Mutations in a nanobody modelled against Micromonospora flavin reductase

A valine on a helix of the target, a flavin reductase from Micromonospora, lay at the center of the site, surrounded by aromatic side chains of the starting nanobody. Asparagines flanked it on one side and glutamates on the other. All structures and binding outcomes described here were computed predictions, not measurements.

Target sequence, possibly a single domain: MSSGPVEHVASRPTWRCRACGTAWPCSPAKLRLLAEYRENLPNLMVYLVTLREEAAEQLAGLGGSEPPTDLHRRFTDWVPARPR

Starting nanobody: EVQLVESGGGLVQPGGSLRLSCAASGFTLSRYFMAWFRQAPGKEREGVSGIFSRSGSTYYADSVKGRFTISSDNAKNTVYLQMNSLRPEDTAVYYCARRDLGLGISPNFEEGFYWGKGTLVTVSS

Folding the sequences together gives this model.
């Protein structure tokens, strides 16, 4: 696949990946974020916490067709506690 | 016109305490995720703590957990960072920041925030 026009970014308000359609952050997005922030995981954590809070408000506004999932696990718990 | 004005920095001995304030104007603080970052000389700016008053969510970097406490006073439109048990490695310029809308899958981190001017904290014997 070329370095194509569609990036692995969240669509609002559904928070699905525009490129692959799965819940964002998808695996490619997680790998890119870990690579980009490998020297500054505290910044990655702040960033992801802010996205979690945005998503929580937007997903709650969509109503009951998709019940809320554990957004803490989805957005933040996959980040390692320390760089390796 | 959005403004974030940090204050409360200064020189303190190891083991001491400081309280930083971030007075916000031009927006309602409780509607935004607010954060403290710090930048030591020669190092990248790093996240320290964050708060979203509406949900009560807080975040602390591992290096400051148990020593720093973030809080907000929505009536004064102000965020605070209480820093206890200060160590020389806490020496840095501390920045208050408001989360703005992010774009892209890995936006430039700093473009995702509106930044204050910073306040210097020096921890030295």
């Amino acid at each position: 696949m070329s370095s194509g026009p569609v990036e692995h970014v969240a669509s609002r308000p559904t928070w699905r990946c525009r490129a692959c359609g799965t819940a964002w952050p998808c695996s490619p997005a997680k790998l890119r974020l870990l690579a980009e922030y490998r020297e500054n995981l505290p910044n990655l954590m702040v960033y992801l916490v802010t996205l979690r809070e945005e998503a929580a408000e937007q997903l709650a506004g969509l109503g009951g067709s998709e019940p809320p999932t554990d957004l803490h696990r989805r957005f933040t718990d996959w980040v390692p506690a320390r760089p390796r | 016109e959005v403004q974030l004005v940090e204050s409360g920095g200064g020189l303190v001995q190891p083991g001491g305490s400081l309280r930083l304030s971030c007075a916000a104007s031009g927006f309602t603080l409780s509607r935004y995720f607010m954060a403290w970052f710090r930048q030591a000389p020669g190092k990248e700016r790093e996240g320290v703590s964050g708060i979203f008053s509406r949900s009560g969510s807080t975040y602390y970097a591992d290096s400051v957990k148990g020593r720093f406490t973030i809080s907000s006073d929505n009536a004064k439109n102000t965020v605070y960072l209480q820093m206890n048990s200060l160590r020389p490695e806490d020496t840095a310029v501390y920045y208050c920041a408001r989360r703005d809308l992010g774009l892209g899958i890995s936006p430039n981190f700093e473009e995702g925030f509106y930044w204050g001017k910073g306040t210097l904290v020096t921890v030295s014997s």

Numbering is sequential along each chain rather than by an antibody scheme. All mutations were in the nanobody. Each variant was made from and compared with the baseline, the best design up to that point, and its mutations were carried forward only if it ranked higher.

1. R99D reversed a charge in CDR3, where Arg99 hydrogen-bonded to and packed against target Thr50. Predicted affinity decreased sharply, and the variant could not be placed reliably on the target. Aspartate is probably too short to reproduce arginine's contacts, and its negative charge may be unwelcome near the helix's glutamates.

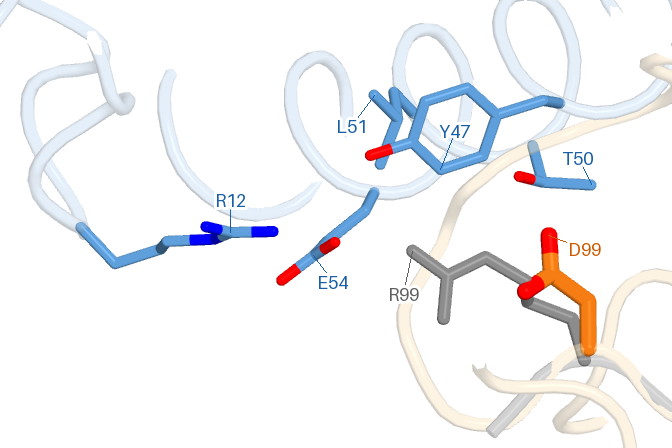
R99D overlaid on the baseline pose, with the old side chain gray, the new one orange, and target residues including Tyr47, Thr50 and Glu54 blue. Throughout, dashed lines are the polar contacts of just the one model drawn; a bond that most other predictions lack is treated as absent in the text.

2. R54Y replaced the CDR2 arginine that formed a salt bridge with target Glu57. The variant ranked about level with the baseline, and Arg54 was kept. Tyr54 hydrogen-bonded to target Glu53, while nanobody Ser55 and Ser57 lost their bonds to that residue. Nanobody Phe52 moved from target Glu57 toward Val49, and nanobody Phe33 gained contact with target Val46. These gains and losses may have roughly cancelled.

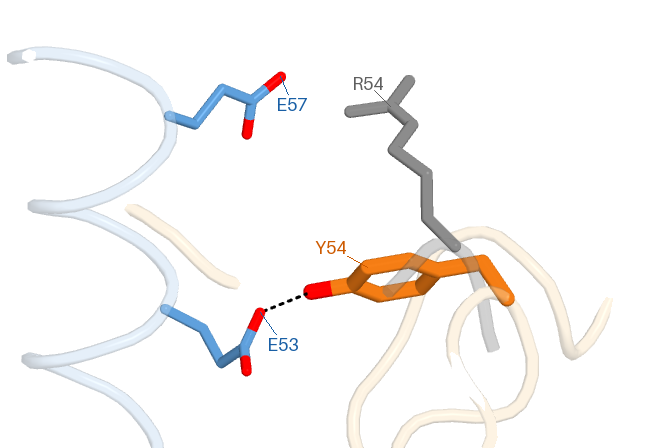
R54Y beside target Glu53 and Glu57.

3. F109H altered a CDR3 ring that lay against target Tyr37, Asn43 and Tyr47. This variant ranked lower and gave no dependable binding mode. Histidine is smaller and more polar than phenylalanine, so it probably made a poorer partner for the target's tyrosine rings.

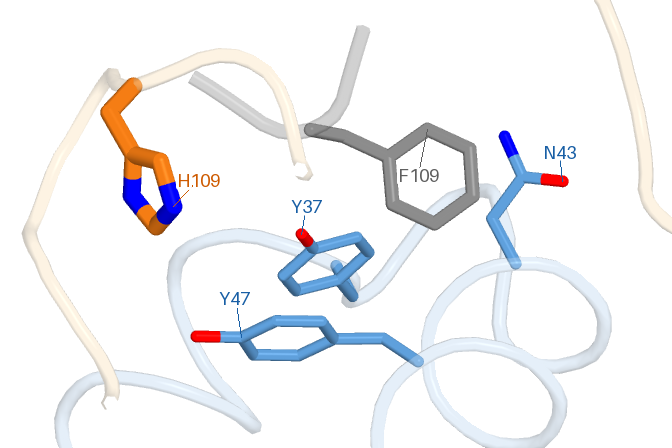
F109H overlaid on the baseline pose, with target Tyr37, Asn43 and Tyr47.

4. Y59A shortened the CDR2 side chain that covered target Met45, Val46 and Val49. A large decrease in predicted affinity followed, and the modelled complex became uncertain. Alanine's lone methyl group presumably left much of this hydrophobic patch uncovered.

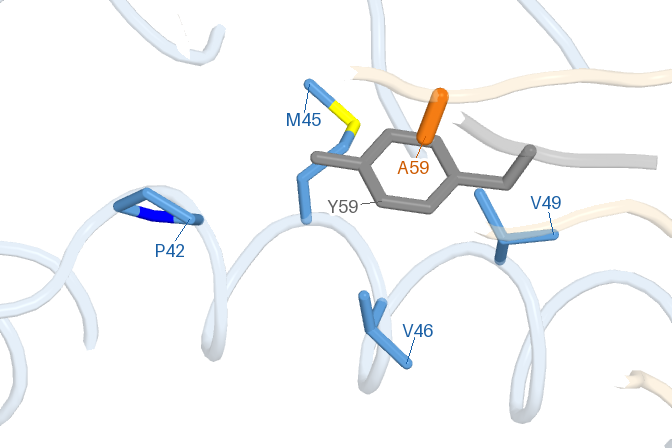
Y59A with target Pro42, Met45, Val46 and Val49.

5. F33L and R99I were made together. Phe33 in CDR1 rested on target Val49 and Thr50, and Arg99 also held Thr50. The pair ranked below the baseline, with no reliable pose. Both replacements were hydrophobic, but leucine lacks a flat ring and isoleucine cannot donate a side-chain hydrogen bond. Either loss could have been responsible.

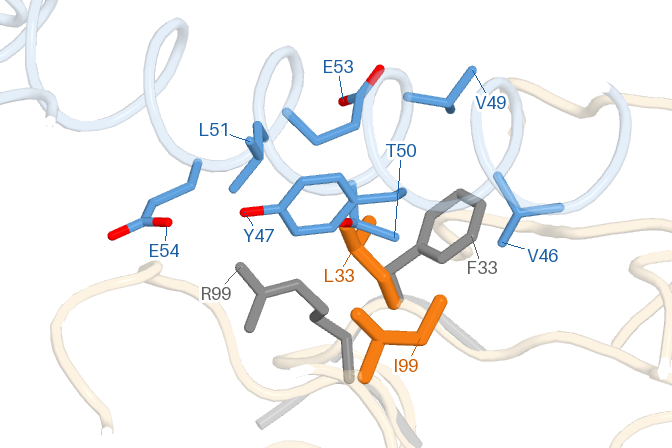
F33L and R99I overlaid on the baseline pose, with target residues including Val49, Thr50 and Glu53.

6. A35R enlarged Ala35, a CDR1 residue that only grazed target Val46. The variant ranked far lower, and its position on the target was unresolved. Alanine's sparse contact need not have meant spare room: a long, charged side chain probably crowded the nonpolar packing around the valine.

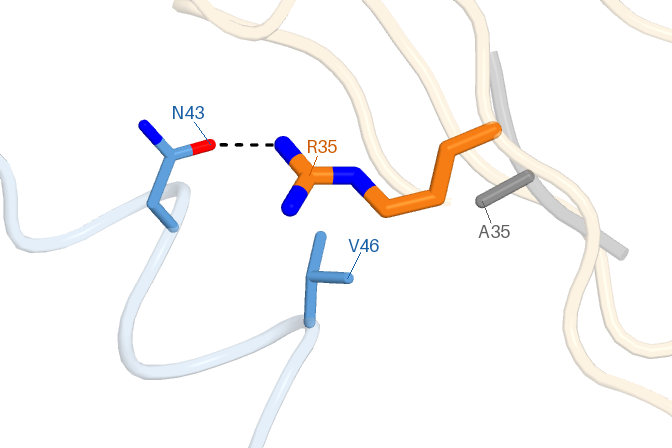
A35R near target Asn43 and Val46.

7. F33W put a larger ring in place of Phe33, which lay over target Val49 and Thr50. Predicted affinity decreased. No trustworthy pose was available to show why, but the bulkier indole may not have fitted the space that phenylalanine occupied.

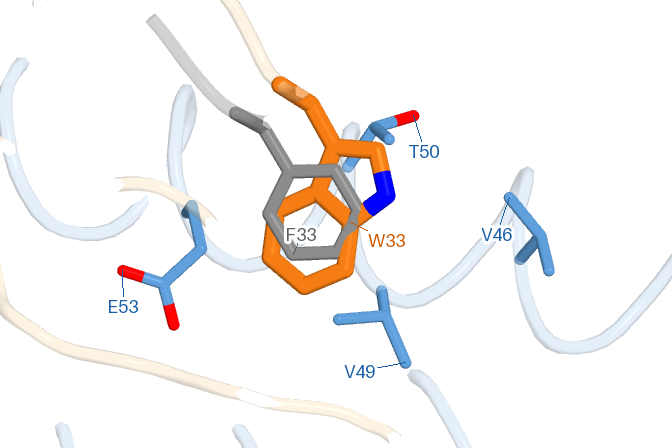
F33W with target Val46, Val49, Thr50 and Glu53.

8. F33S exchanged the same ring, on target Val49 and Thr50, for a small polar group. It ranked lower, again without a settled pose. Serine offers little nonpolar surface, and together with the tryptophan result this suggested that the position depended on a close match of size and shape.

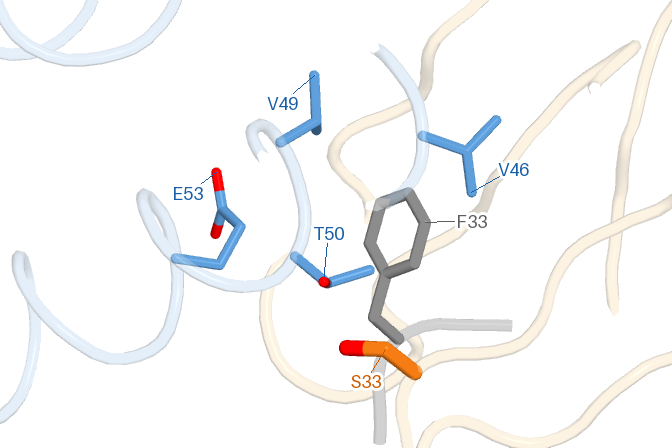
F33S with target Val46, Val49, Thr50 and Glu53.

9. I105T changed the CDR3 isoleucine that packed against target Val9, away from the main helix. Predicted affinity was essentially unchanged, and Ile105 stayed. Thr105 made only marginal contact with Val9, which suggested that the original contact had contributed little.

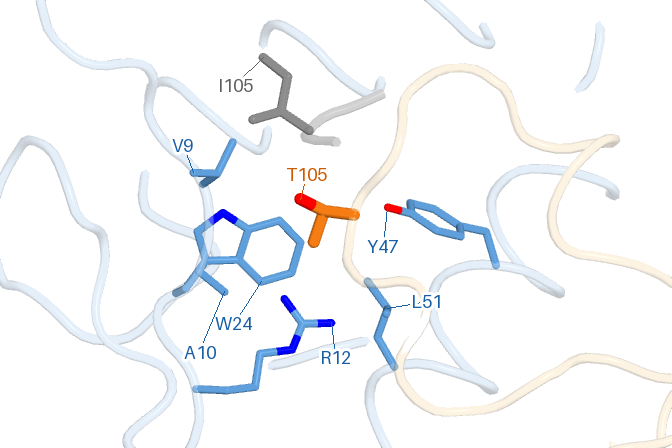
I105T with the baseline overlaid on the variant's pose, showing target residues including Val9 and Trp24.

10. S57A and I105M combined a CDR2 mutation with one in CDR3. Ser57 hydrogen-bonded to target Glu53, and Ile105 touched target Val9. The variant ranked higher and became the baseline. Ala57 now packed against Glu53, as did nanobody Phe33, while Met105 reached target Trp24 as well as Val9. Closer packing at the glutamate or methionine's longer reach could have helped, but neither mutation was tested alone.

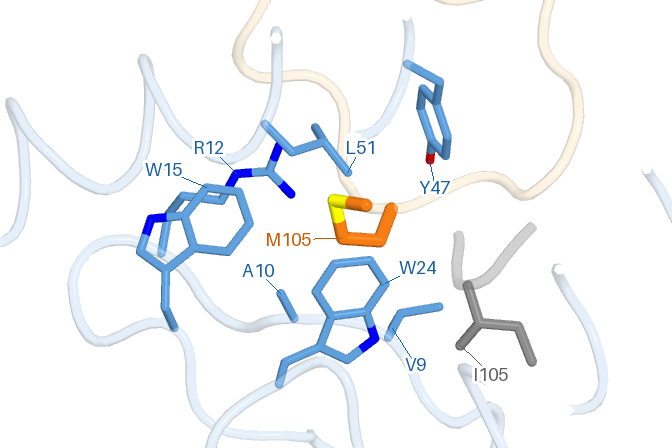
I105M with the baseline overlaid on the variant's pose, showing target residues including Val9, Arg12 and Trp24.

11. Y59M substituted a flexible, nonpolar chain for the tyrosine on target Met45, Val46 and Val49. Predicted affinity fell steeply, and no convincing complex emerged. Methionine suits such a patch chemically, so the size of the loss had no clear explanation. In this background, the rigid ring may have helped to hold CDR2 in place.

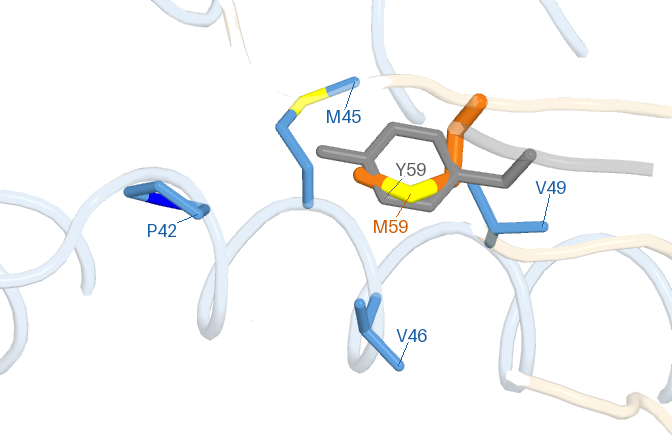
Y59M with target Pro42, Met45, Val46 and Val49.

12. F52Y added a hydroxyl to the CDR2 ring that packed against target Glu53 and Glu57. Predicted affinity increased, and the mutation was carried forward. Tyr52 kept that packing and also hydrogen-bonded to Glu57. The gain probably came from giving the carboxylate a donor while preserving the shape of the ring.

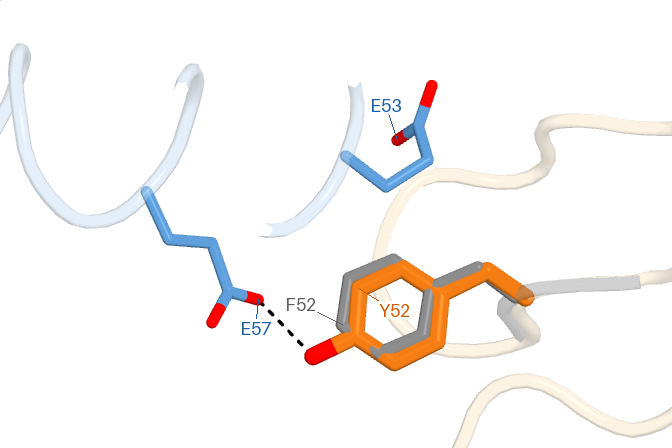
F52Y beside target Glu53 and Glu57.

13. Y59M was made on the baseline containing Tyr52, with Tyr59 still resting on target Met45, Val46 and Val49. This time it ranked higher and was retained. Met59 covered the same patch, and nanobody Ala61 gained contact with target Pro42. In CDR3, Arg99 lost contact with target Tyr47, and Met105 with target Ala10 and Arg12. Only F52Y distinguished this variant from variant 11, so the added hydrogen bond may have secured CDR2 enough for a flexible side chain to pay off.

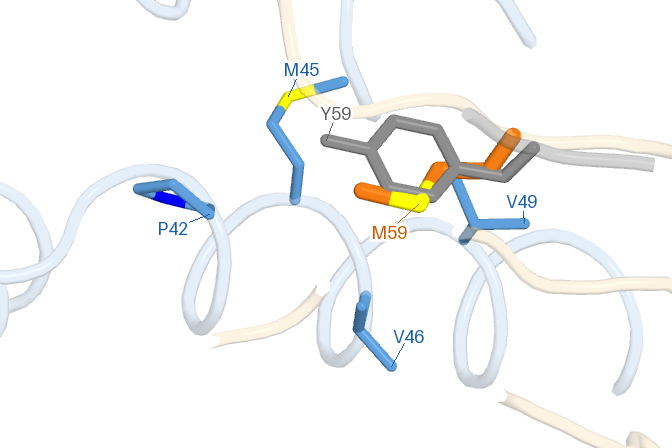
Y59M in the Tyr52 background, with target Pro42, Met45, Val46 and Val49.

14. R54H placed histidine where Arg54 paired with target Glu57. The variant ranked far below the baseline. The nanobody shifted on the target, and His54 found no stable partner. Short and mostly uncharged, histidine probably could neither keep the salt bridge nor reach the alternative hydrogen bond that tyrosine had made in variant 2.

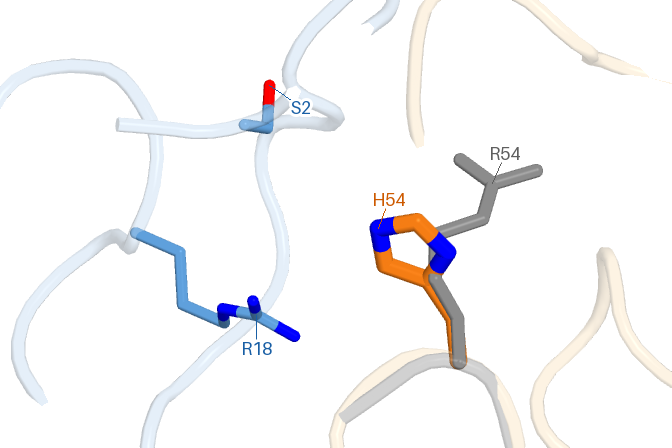
R54H with the baseline overlaid on the variant's pose, showing target Ser2 and Arg18.

15. A35F and A57H introduced rings at two alanines, Ala35 at the fringe of target Val46 and Ala57 against target Glu53. There was a large drop in predicted affinity, with no well-defined pose. Crowding at either position was plausible and would agree with the A35R result, although the two effects could not be separated.

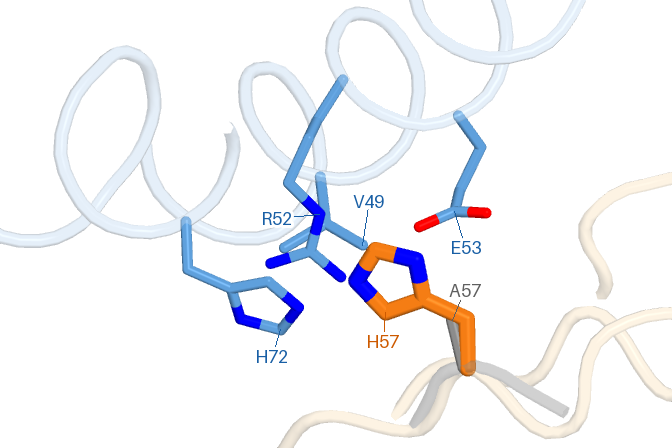
A57H overlaid on the baseline pose, with target Val49, Arg52, Glu53 and His72.

16. F33T set a short, branched side chain in place of the ring on target Val49 and Thr50. It ranked much lower and could not be positioned with confidence. Like serine, threonine probably covered too little of the helix. Why its penalty was larger was unclear, though the baseline had changed in between.

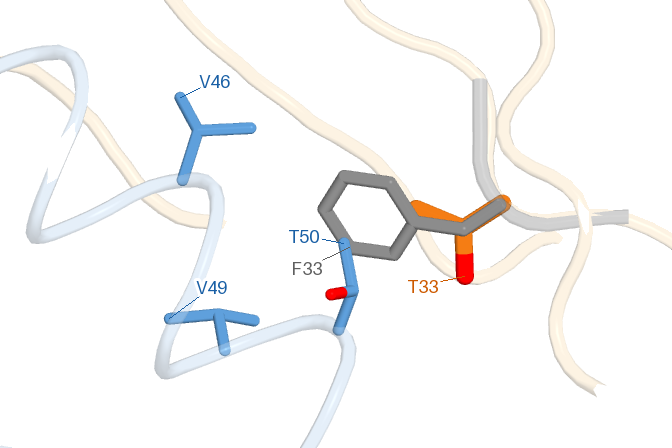
F33T overlaid on the baseline pose, with target Val46, Val49 and Thr50.

17. M59R and R99Q altered Met59, on target Met45, Val46 and Val49, and Arg99, which by then packed on target Thr50 without a hydrogen bond. Predicted affinity decreased greatly, and the binding mode was left in doubt. Arginine at position 59 would bring a charge onto a hydrophobic patch, while glutamine at position 99 would give up length and charge. Either or both may have mattered.

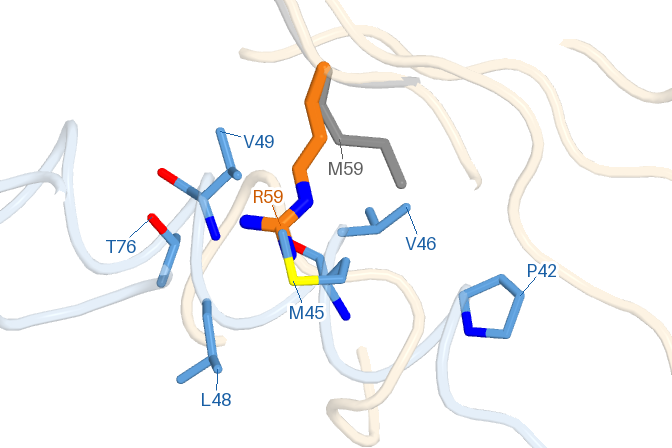
M59R overlaid on the baseline pose, with target residues including Met45, Val46 and Val49.

18. R54Y and F109Y replaced Arg54, the salt-bridge partner of target Glu57, and Phe109, which lay against target Tyr37, Asn43, Val46 and Tyr47. The combination ranked far lower and yielded no credible pose. An added hydroxyl may fit poorly at position 109, consistent with the result for polar histidine. R54Y had been neutral only on the starting design, however, so it could also have contributed.

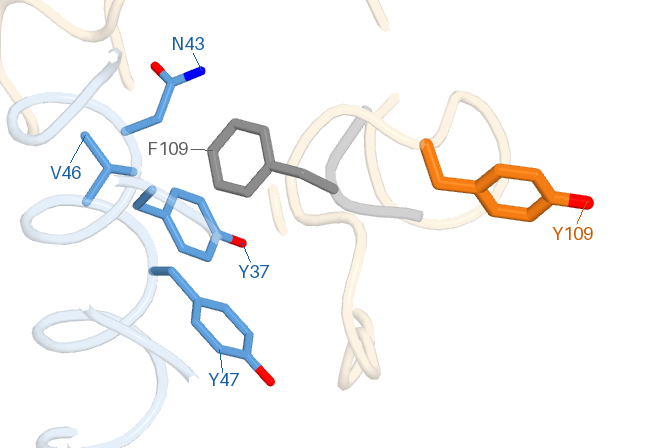
F109Y overlaid on the baseline pose, with target Tyr37, Asn43, Val46 and Tyr47.

The best design was variant 13, carrying F52Y, S57A, Y59M and I105M. It ranked far higher than the starting nanobody, and its interface was predicted with confidence.

Final nanobody: EVQLVESGGGLVQPGGSLRLSCAASGFTLSRYFMAWFRQAPGKEREGVSGIYSRSGATMYADSVKGRFTISSDNAKNTVYLQMNSLRPEDTAVYYCARRDLGLGMSPNFEEGFYWGKGTLVTVSS

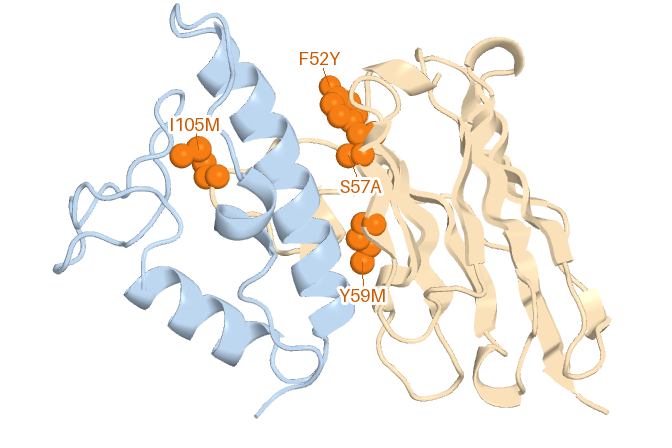
The final complex, with the target pale blue, the nanobody pale orange, and side chains that differ from the start as orange spheres.

Overall, the predictions favored closely fitted nonpolar cover for the target helix around Val46. On the nanobody, this meant phenylalanine at position 33 over target Val49 and Thr50, phenylalanine at 109 against target Tyr37 and Tyr47, and a long arginine at 99 on target Thr50. Position 59 needed a sizeable uncharged side chain over target Met45, Val46 and Val49, with methionine preferred to tyrosine only once Tyr52 was present. Nanobody Phe37 and Phe113 also packed on target Val46, and framework residues 44, 45 and 47 hydrogen-bonded to target Asn40 or Asn43, but none of these was varied.

At target Glu53 and Glu57, the predictions favored hydrogen-bond donors with enough reach, notably nanobody Tyr52 and Arg54, supported by the untested Ser55. Small residues suited positions 35 and 57. Position 105 appeared more tolerant, and Met105 was not among the final design's main contacts. The predictions argued against bulk at position 35, any tested replacement of Phe33 or Arg99, alanine or a charge at 59, histidine at 54, and more polar rings at 109, although some of these were seen only in double mutants.